A tyrosine on one of the target's helices meets all three CDR loops of the starting nanobody. The target is a DUF3606 domain-containing protein from Sphingobacteriaceae. Every structure and effect here is predicted, and none rests on a binding measurement.

Target: MDNPNWKGNPDRDRISLDEDYEVRYWSHKWGISPEQLTEAEQKAGSNIVRKVHDALCELGYMKPQIGN

Starting binder: QVQLVESGGGSVQAGGSLRLSCAASGNISSIILMGWFRQAPGKEREGVAALFTGDGATYYADSVKGRFTVSLDNAKNTVYLQMNSLKPEDTALYYCAADLKGDSGSLSYGGPSYYWGQGTQVTVSA

The two are predicted to dock like this:
């Protein structure tokens, strides 16, 4: 599938910690460090974006989403 | 809201150079990534270069590495693309794009939602 955007995918369900660009992208997008991102992935036991985000909130590194 | 205005496109012979500019305005404090994309006739739009505004890290498509340089002037909120050693295959409509920090629901884990400029044409003749 041809992706016209540089890196990342808006419909992406998973974060690849093996790719330097993706780690940097999510670190900037969420305002966290690469170390915090790694910690959240380990806590979640998953690289699924929603689960990693939830783990960041549980660890206190991000604010939970208010009012879907 | 972010507005992006590209400039600097034009015609040049192979081996020449051009410098593109993209001035950002509006909610610029939330921008985390600025980049350049291009689209040639009959082809998909492709990423060319990207710059993370927080730490200055840059990334390039393999086809332009060593020839193109992206940079940012924070005082002017302007990102530049210096294009050297231009080739006919670099001919395209070049777009500036910006992505914003995510700290809300769908924006928090939705990935890039680029704001786009209108594009500036670059034509490289053999």

Numbering runs sequentially along each chain, not by an antibody scheme, making that tyrosine Tyr25. Mutations are always in the binder. Each mutant is made from the current lead, initially the starting binder, and replaces it only by outranking it.

## Mutant 1

Would you expect lysine in place of Tyr59 (CDR2), with proline in place of Gly102 (CDR3), to loosen the binder's hold?

Result: Yes, the predicted hold loosens. Tyr59 hydrogen-bonds to the target's Asp20 and Arg24, and Gly102 pairs backbones with its Lys29. No reliable pose emerges. Lysine may repel Arg24, and proline lacks a backbone NH to donate.

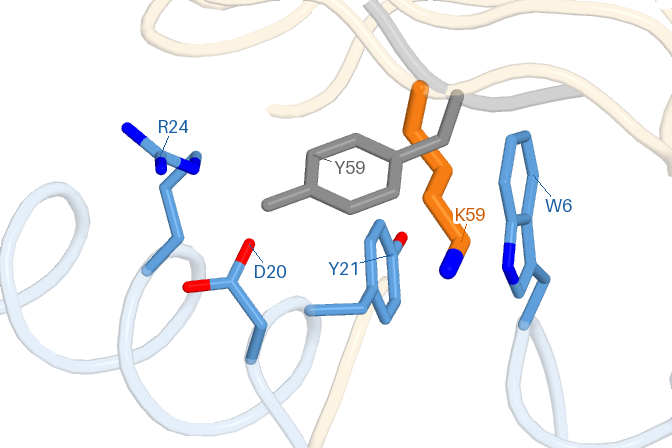
Lysine (orange) in place of Tyr59 (gray), near the target's Asp20, Tyr21 and Arg24 (blue). In every panel, a dashed line is a polar contact in that particular model; a bond that most other predictions lack is treated as absent in the text.

## Mutant 2

Do proline in place of Ser104, serine in place of Tyr109 and isoleucine in place of Gly110, all in CDR3, favour binding or disfavour it?

Result: Neither, the prediction suggests. Ile110 takes over Tyr109's packing against the target's Val49, Arg50 and His53, perhaps compensating for the lost ring. Pro104 meets the target's Met62.

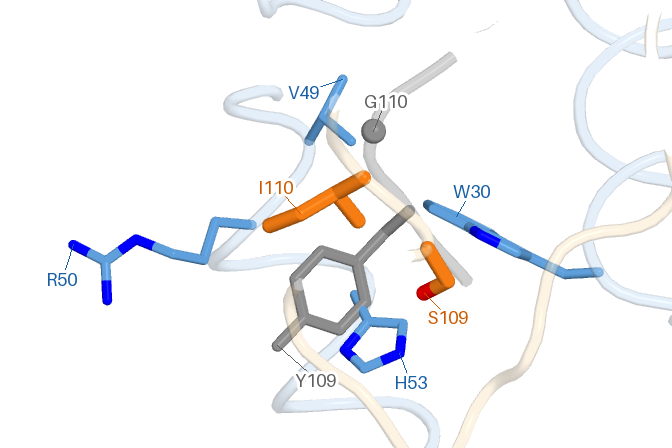
Ser109 and Ile110 near the target's Val49, Arg50 and His53.

## Mutant 3

Tryptophan in place of Ile32 (CDR1), leucine in place of Phe52 (CDR2), proline in place of Gly110: good idea or bad?

Result: Bad; predicted binding drops. Ile32 rests on the target's His28 and Lys29, and Phe52 on its Tyr21, Arg24, Tyr25 and His28. The mutant's placement is uncertain, but leucine may cover that broad patch poorly.

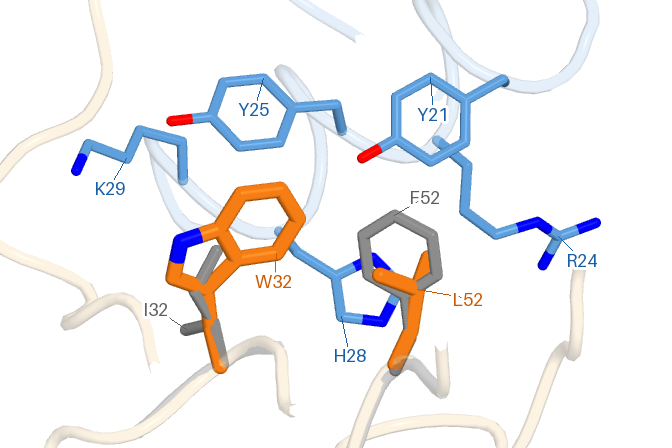
Trp32 and Leu52 near the target's Tyr25 and His28.

## Mutant 4

How should tyrosine in place of Gly102, with serine in place of Tyr109, rank against the current lead?

Result: About level in predicted binding. In a shifted pose, Tyr102 keeps the backbone bond and packs against the target's Lys29, Trp30, His53 and Met62, while Ser109 loses touch. Gain and loss may cancel.

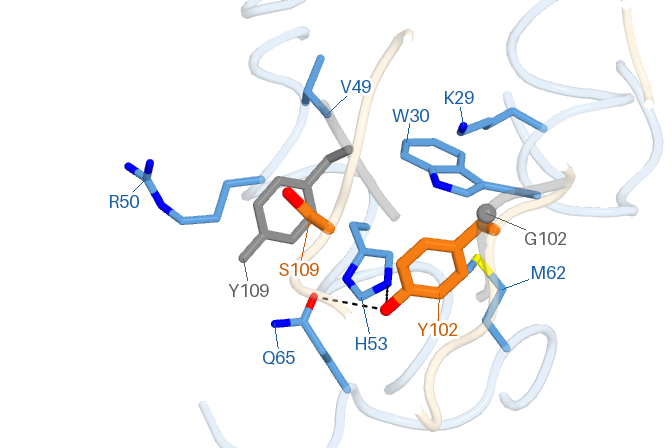
Tyr102 and Ser109 with the target's Trp30, His53 and Met62.

## Mutant 5

Would asparagine in place of Ser108 and valine in place of Pro112, both in CDR3, loosen the hold?

Result: No, the modelled hold is about unchanged. Ser108's backbone bond to the target's Trp30 goes, as does Pro112's packing on its Pro10 and Tyr25. New packing by the binder's Asp99 and Leu107 may compensate.

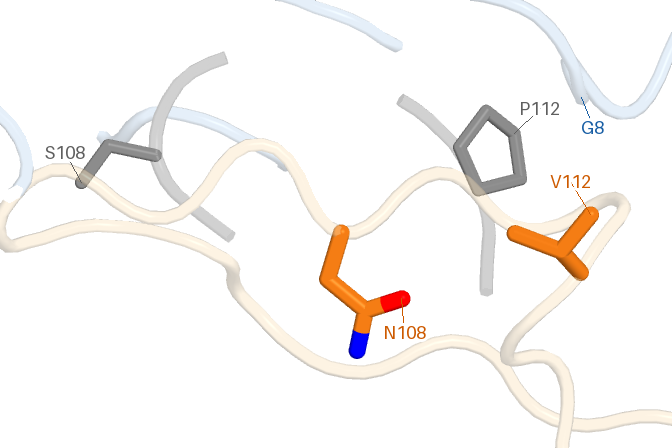
Asn108 and Val112 with the target's Gly8.

## Mutant 6

In CDR3, do asparagine in place of Asp103, glutamate in place of Ser104 and glutamate in place of Tyr114 favour binding?

Result: They make little predicted difference. The original residues at most graze the target, which may explain the tolerance. The pose shifts, Glu114 settles against the target's Trp6, and the binder's Pro112 loses its packing.

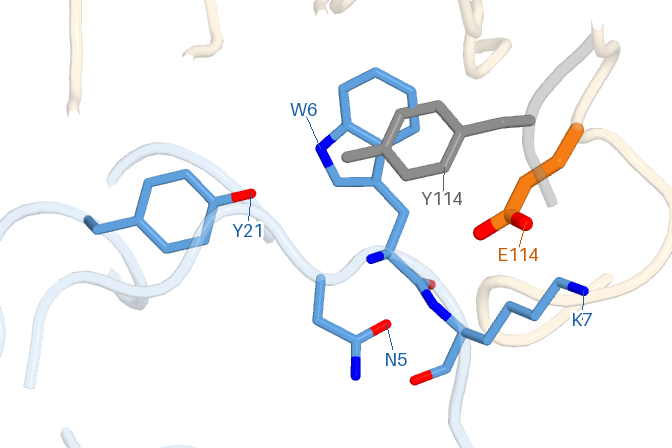
Glu114 near the target's Trp6 and Lys7.

## Mutant 7

Methionine in place of Tyr59, tryptophan in place of Ser108: good idea or bad?

Result: Bad; computed affinity falls. No dependable pose is found. Methionine lacks Tyr59's ring and hydroxyl, so probably serves the target's Asp20 and Arg24 poorly, though tryptophan's bulk could also interfere.

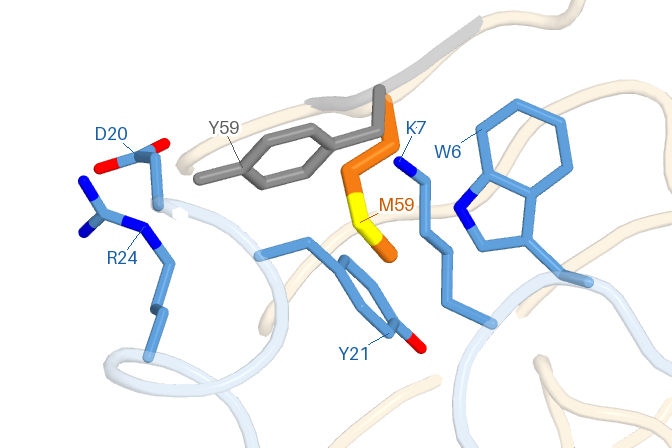
Met59 near the target's Asp20, Tyr21 and Arg24.

## Mutant 8

Where should tyrosine in place of both Gly102 and Gly105, with asparagine in place of Ser113, all in CDR3, rank?

Result: Above the current lead in predicted binding, so all three are carried forward. Tyr102 packs as in mutant 4, this time with Tyr109 retained. Tyr105 lies against the target's Ile66, with which the binder's Ser104 now pairs backbones; Asn113 only brushes the target's Lys29. The rings plausibly bury surface that glycines leave open.

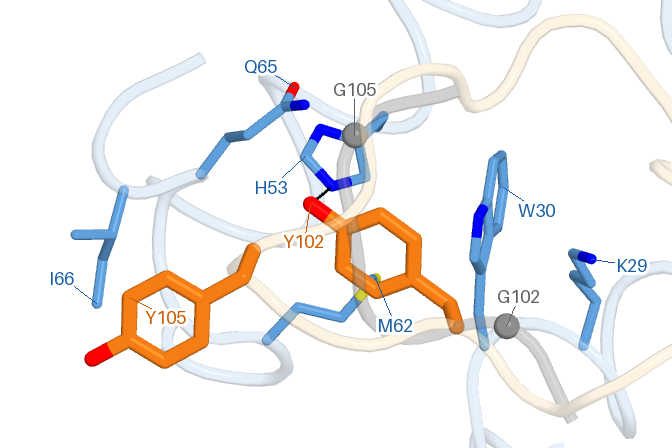
Tyr102 and Tyr105 with the target's Trp30, Met62 and Ile66.

## Mutant 9

Would histidine in place of Phe52, with methionine in place of Tyr105, loosen the hold?

Result: Yes, it is predicted to loosen, and the complex cannot be modelled with confidence. Histidine is smaller and more polar than the ring that lay against the target's Tyr21 and Tyr25. Losing Tyr105's ring beside the target's Ile66 may also matter.

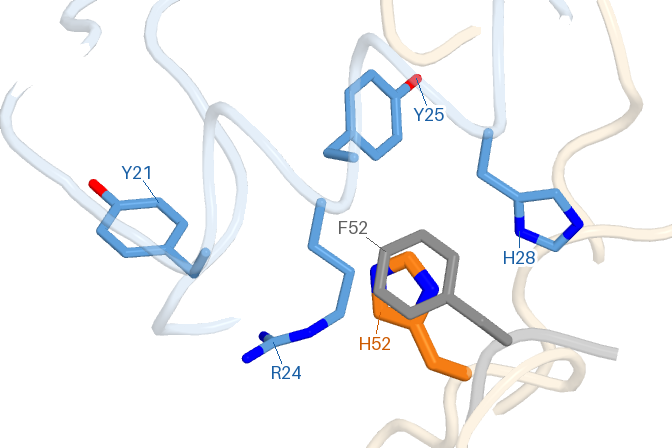
His52 near the target's Tyr21, Arg24, Tyr25 and His28.

## Mutant 10

Does tyrosine in place of Asp55 (CDR2), with arginine in place of Tyr105, favour binding or disfavour it?

Result: It disfavours predicted binding, leaving the pose unresolved. Tyrosine cannot reproduce Asp55's salt bridge to the target's Arg24, and arginine may suit the target's nonpolar Ile66 poorly.

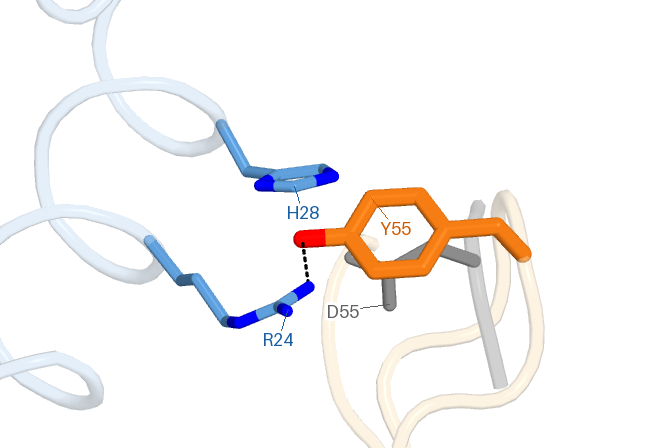
Tyr55 near the target's Arg24 and His28.

## Mutant 11

Alanine in place of Leu100 (CDR3), asparagine in place of Tyr102: good idea or bad?

Result: Bad; expected binding drops, with no trustworthy pose. Leu100 bonds to the target's Lys29 through its backbone, which alanine retains, so losing Tyr102's broad packing seems the likelier cause.

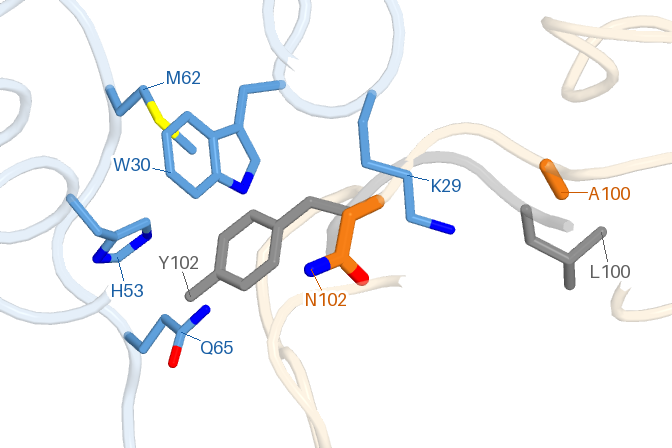
Ala100 and Asn102 near the target's Lys29 and Trp30.

## Mutant 12

How should valine in place of Phe52, serine in place of Leu100 and arginine in place of Ser104 rank?

Result: Far below the current lead in predicted binding. No convincing pose forms. Valine probably cannot span Phe52's patch, and arginine might disturb Ser104's backbone pairing with the target's Ile66.

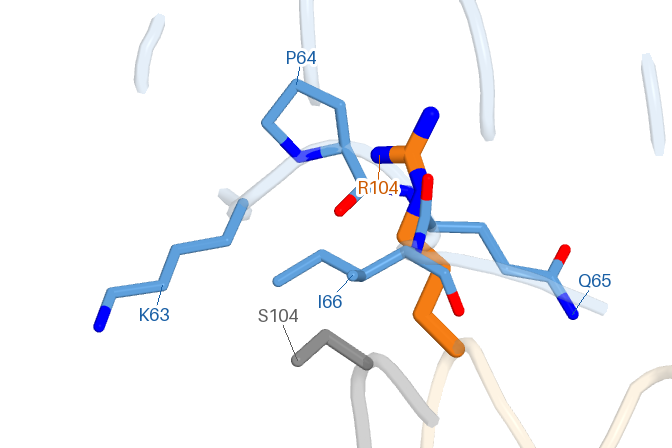
Arg104 near the target's Lys63, Gln65 and Ile66.

## Mutant 13

Would arginine in place of Gly54 (CDR2), with isoleucine in place of Gly110, loosen the hold?

Result: No, the predicted hold tightens, and this becomes the current lead. Both glycines only skimmed the target. In a shifted pose, Arg54 packs on the target's His28, while Ile110 packs on its Arg50 and His53 and makes a backbone bond to its Trp30. Either side chain may be filling vacant space.

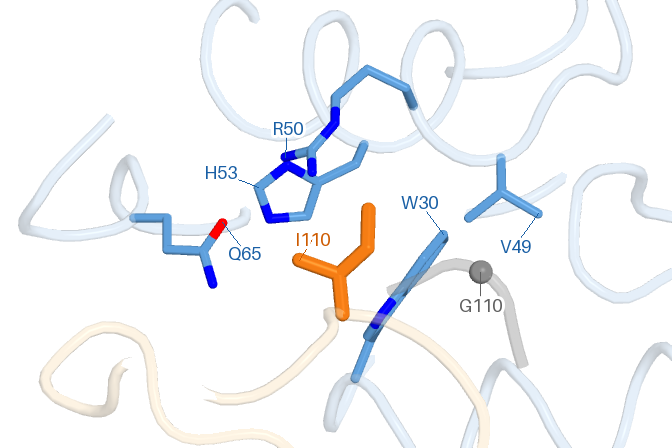
Ile110 with the target's Trp30, Arg50 and His53.

## Mutant 14

Do glycine in place of Leu100 and aspartate in place of Pro112 favour binding or disfavour it?

Result: They disfavour it in the model. Gly100 keeps the backbone bond to the target's Lys29. Asp112 pairs backbones with the target's Gly8, but gives up packing on its Tyr25 and Trp26 and approaches its Asp13, suggesting charge repulsion.

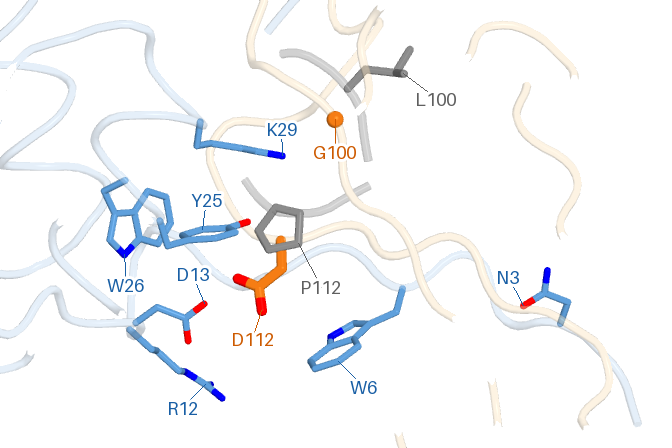
Gly100 and Asp112 with the target's Asp13, Trp26 and Lys29.

## Mutant 15

Phenylalanine in place of Ile32, serine in place of Tyr102, leucine in place of Ile110: good idea or bad?

Result: Bad; predicted affinity declines. The pose shifts, with Phe32 touching more of the helix and Leu110 still against the target's Arg50 and His53. Ser102 bonds to the target's Lys29 but loses the ring's packing, and the binder's Ser104 releases the target's tail. Those losses probably outweigh the gains.

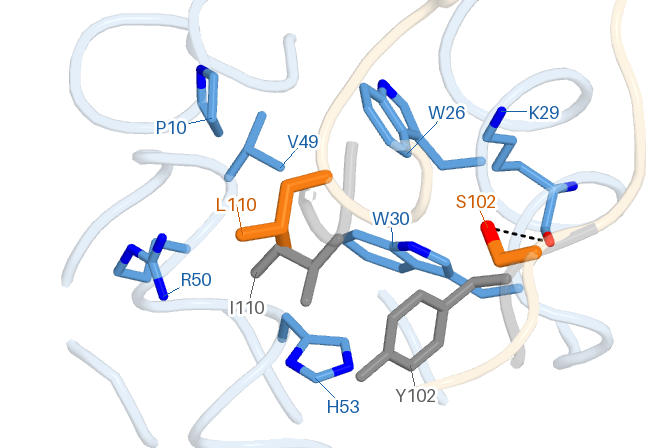
Ser102 and Leu110 with the target's Lys29, Trp30 and His53.

## Mutant 16

Where should valine in place of Tyr59, aspartate in place of Leu100 and glutamine in place of Pro112 rank?

Result: Far below the current lead in computed binding, without a credible pose. Valine cannot supply Tyr59's side-chain hydrogen bonds, and polar glutamine may fit poorly against the target's Tyr25 and Trp26. The individual effects cannot be separated.

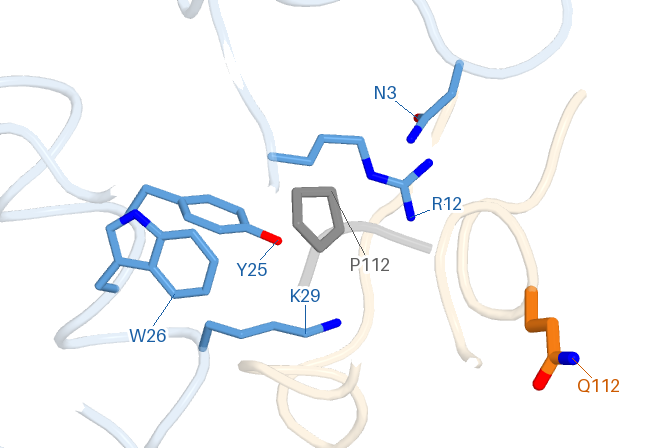
Gln112 near the target's Tyr25 and Trp26.

## Mutant 17

Would proline in place of Ser104, with tyrosine in place of Pro112, loosen the hold?

Result: No, the modelled hold tightens, and both are carried forward. Pro104 preserves the contacts with the target's Lys63 and Ile66 and may stiffen the loop. Tyr112 keeps the packing on the target's Tyr25 and Trp26 and pairs backbones with its Gly8, gaining Asp112's bond without the charge.

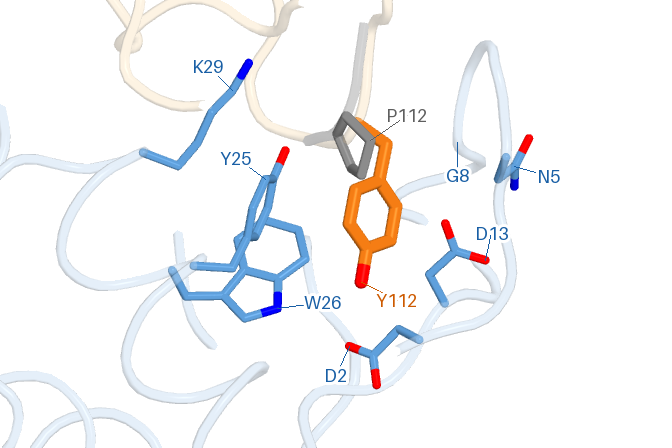
Tyr112 with the target's Gly8, Tyr25 and Trp26.

## Mutant 18

Do tyrosine in place of Ile32, glutamine in place of Arg54 and phenylalanine in place of Ala57 (CDR2) favour binding?

Result: They strongly disfavour predicted binding. All three positions keep their target partners, while the binder's Asp55 and Asp99 lose packing on the target's His28 and Tyr25, respectively. These modest changes do not explain so large a fall.

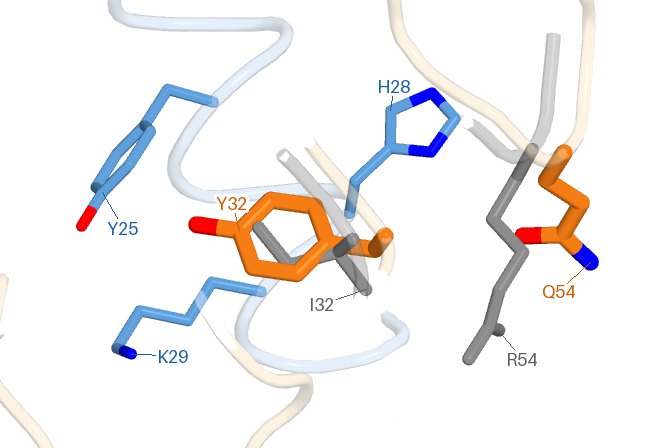
Tyr32 and Gln54 with the target's Tyr25, His28 and Lys29.

## What the target wants

Mutant 17 is the best design overall, with a confidently modelled interface and predicted binding far above the start. It carries Arg54, Tyr102, Pro104, Tyr105, Ile110, Tyr112 and Asn113.

Final binder: QVQLVESGGGSVQAGGSLRLSCAASGNISSIILMGWFRQAPGKEREGVAALFTRDGATYYADSVKGRFTVSLDNAKNTVYLQMNSLKPEDTALYYCAADLKYDPYSLSYIGYNYYWGQGTQVTVSA

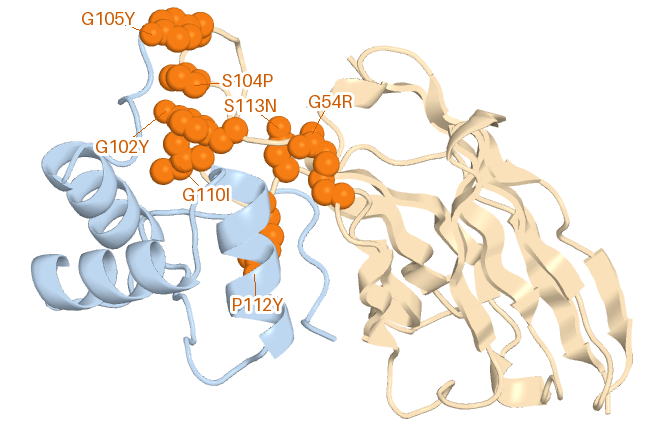
The final complex, with the target pale blue, the binder pale orange and mutated side chains as orange spheres.

In CDR2, the predictions favour keeping Phe52 against the target's Tyr21 and Tyr25, with Asp55 and Tyr59 as polar partners for its Arg24. In CDR3, they favour keeping Asp99, which bonds to the target's Tyr25 and Lys29, and placing tyrosines at 102 (by the target's Trp30 and Met62), 105 (by its Ile66) and 112 (by its Tyr25 and Trp26). A branched nonpolar residue at 110 suits the target's Arg50 and His53.

The predictions argue against replacing Phe52 or Tyr59, shrinking Tyr102, putting negative charge near the target's Asp13, or adding rings at 32. Because the mutations always came in groups, these preferences remain inferences.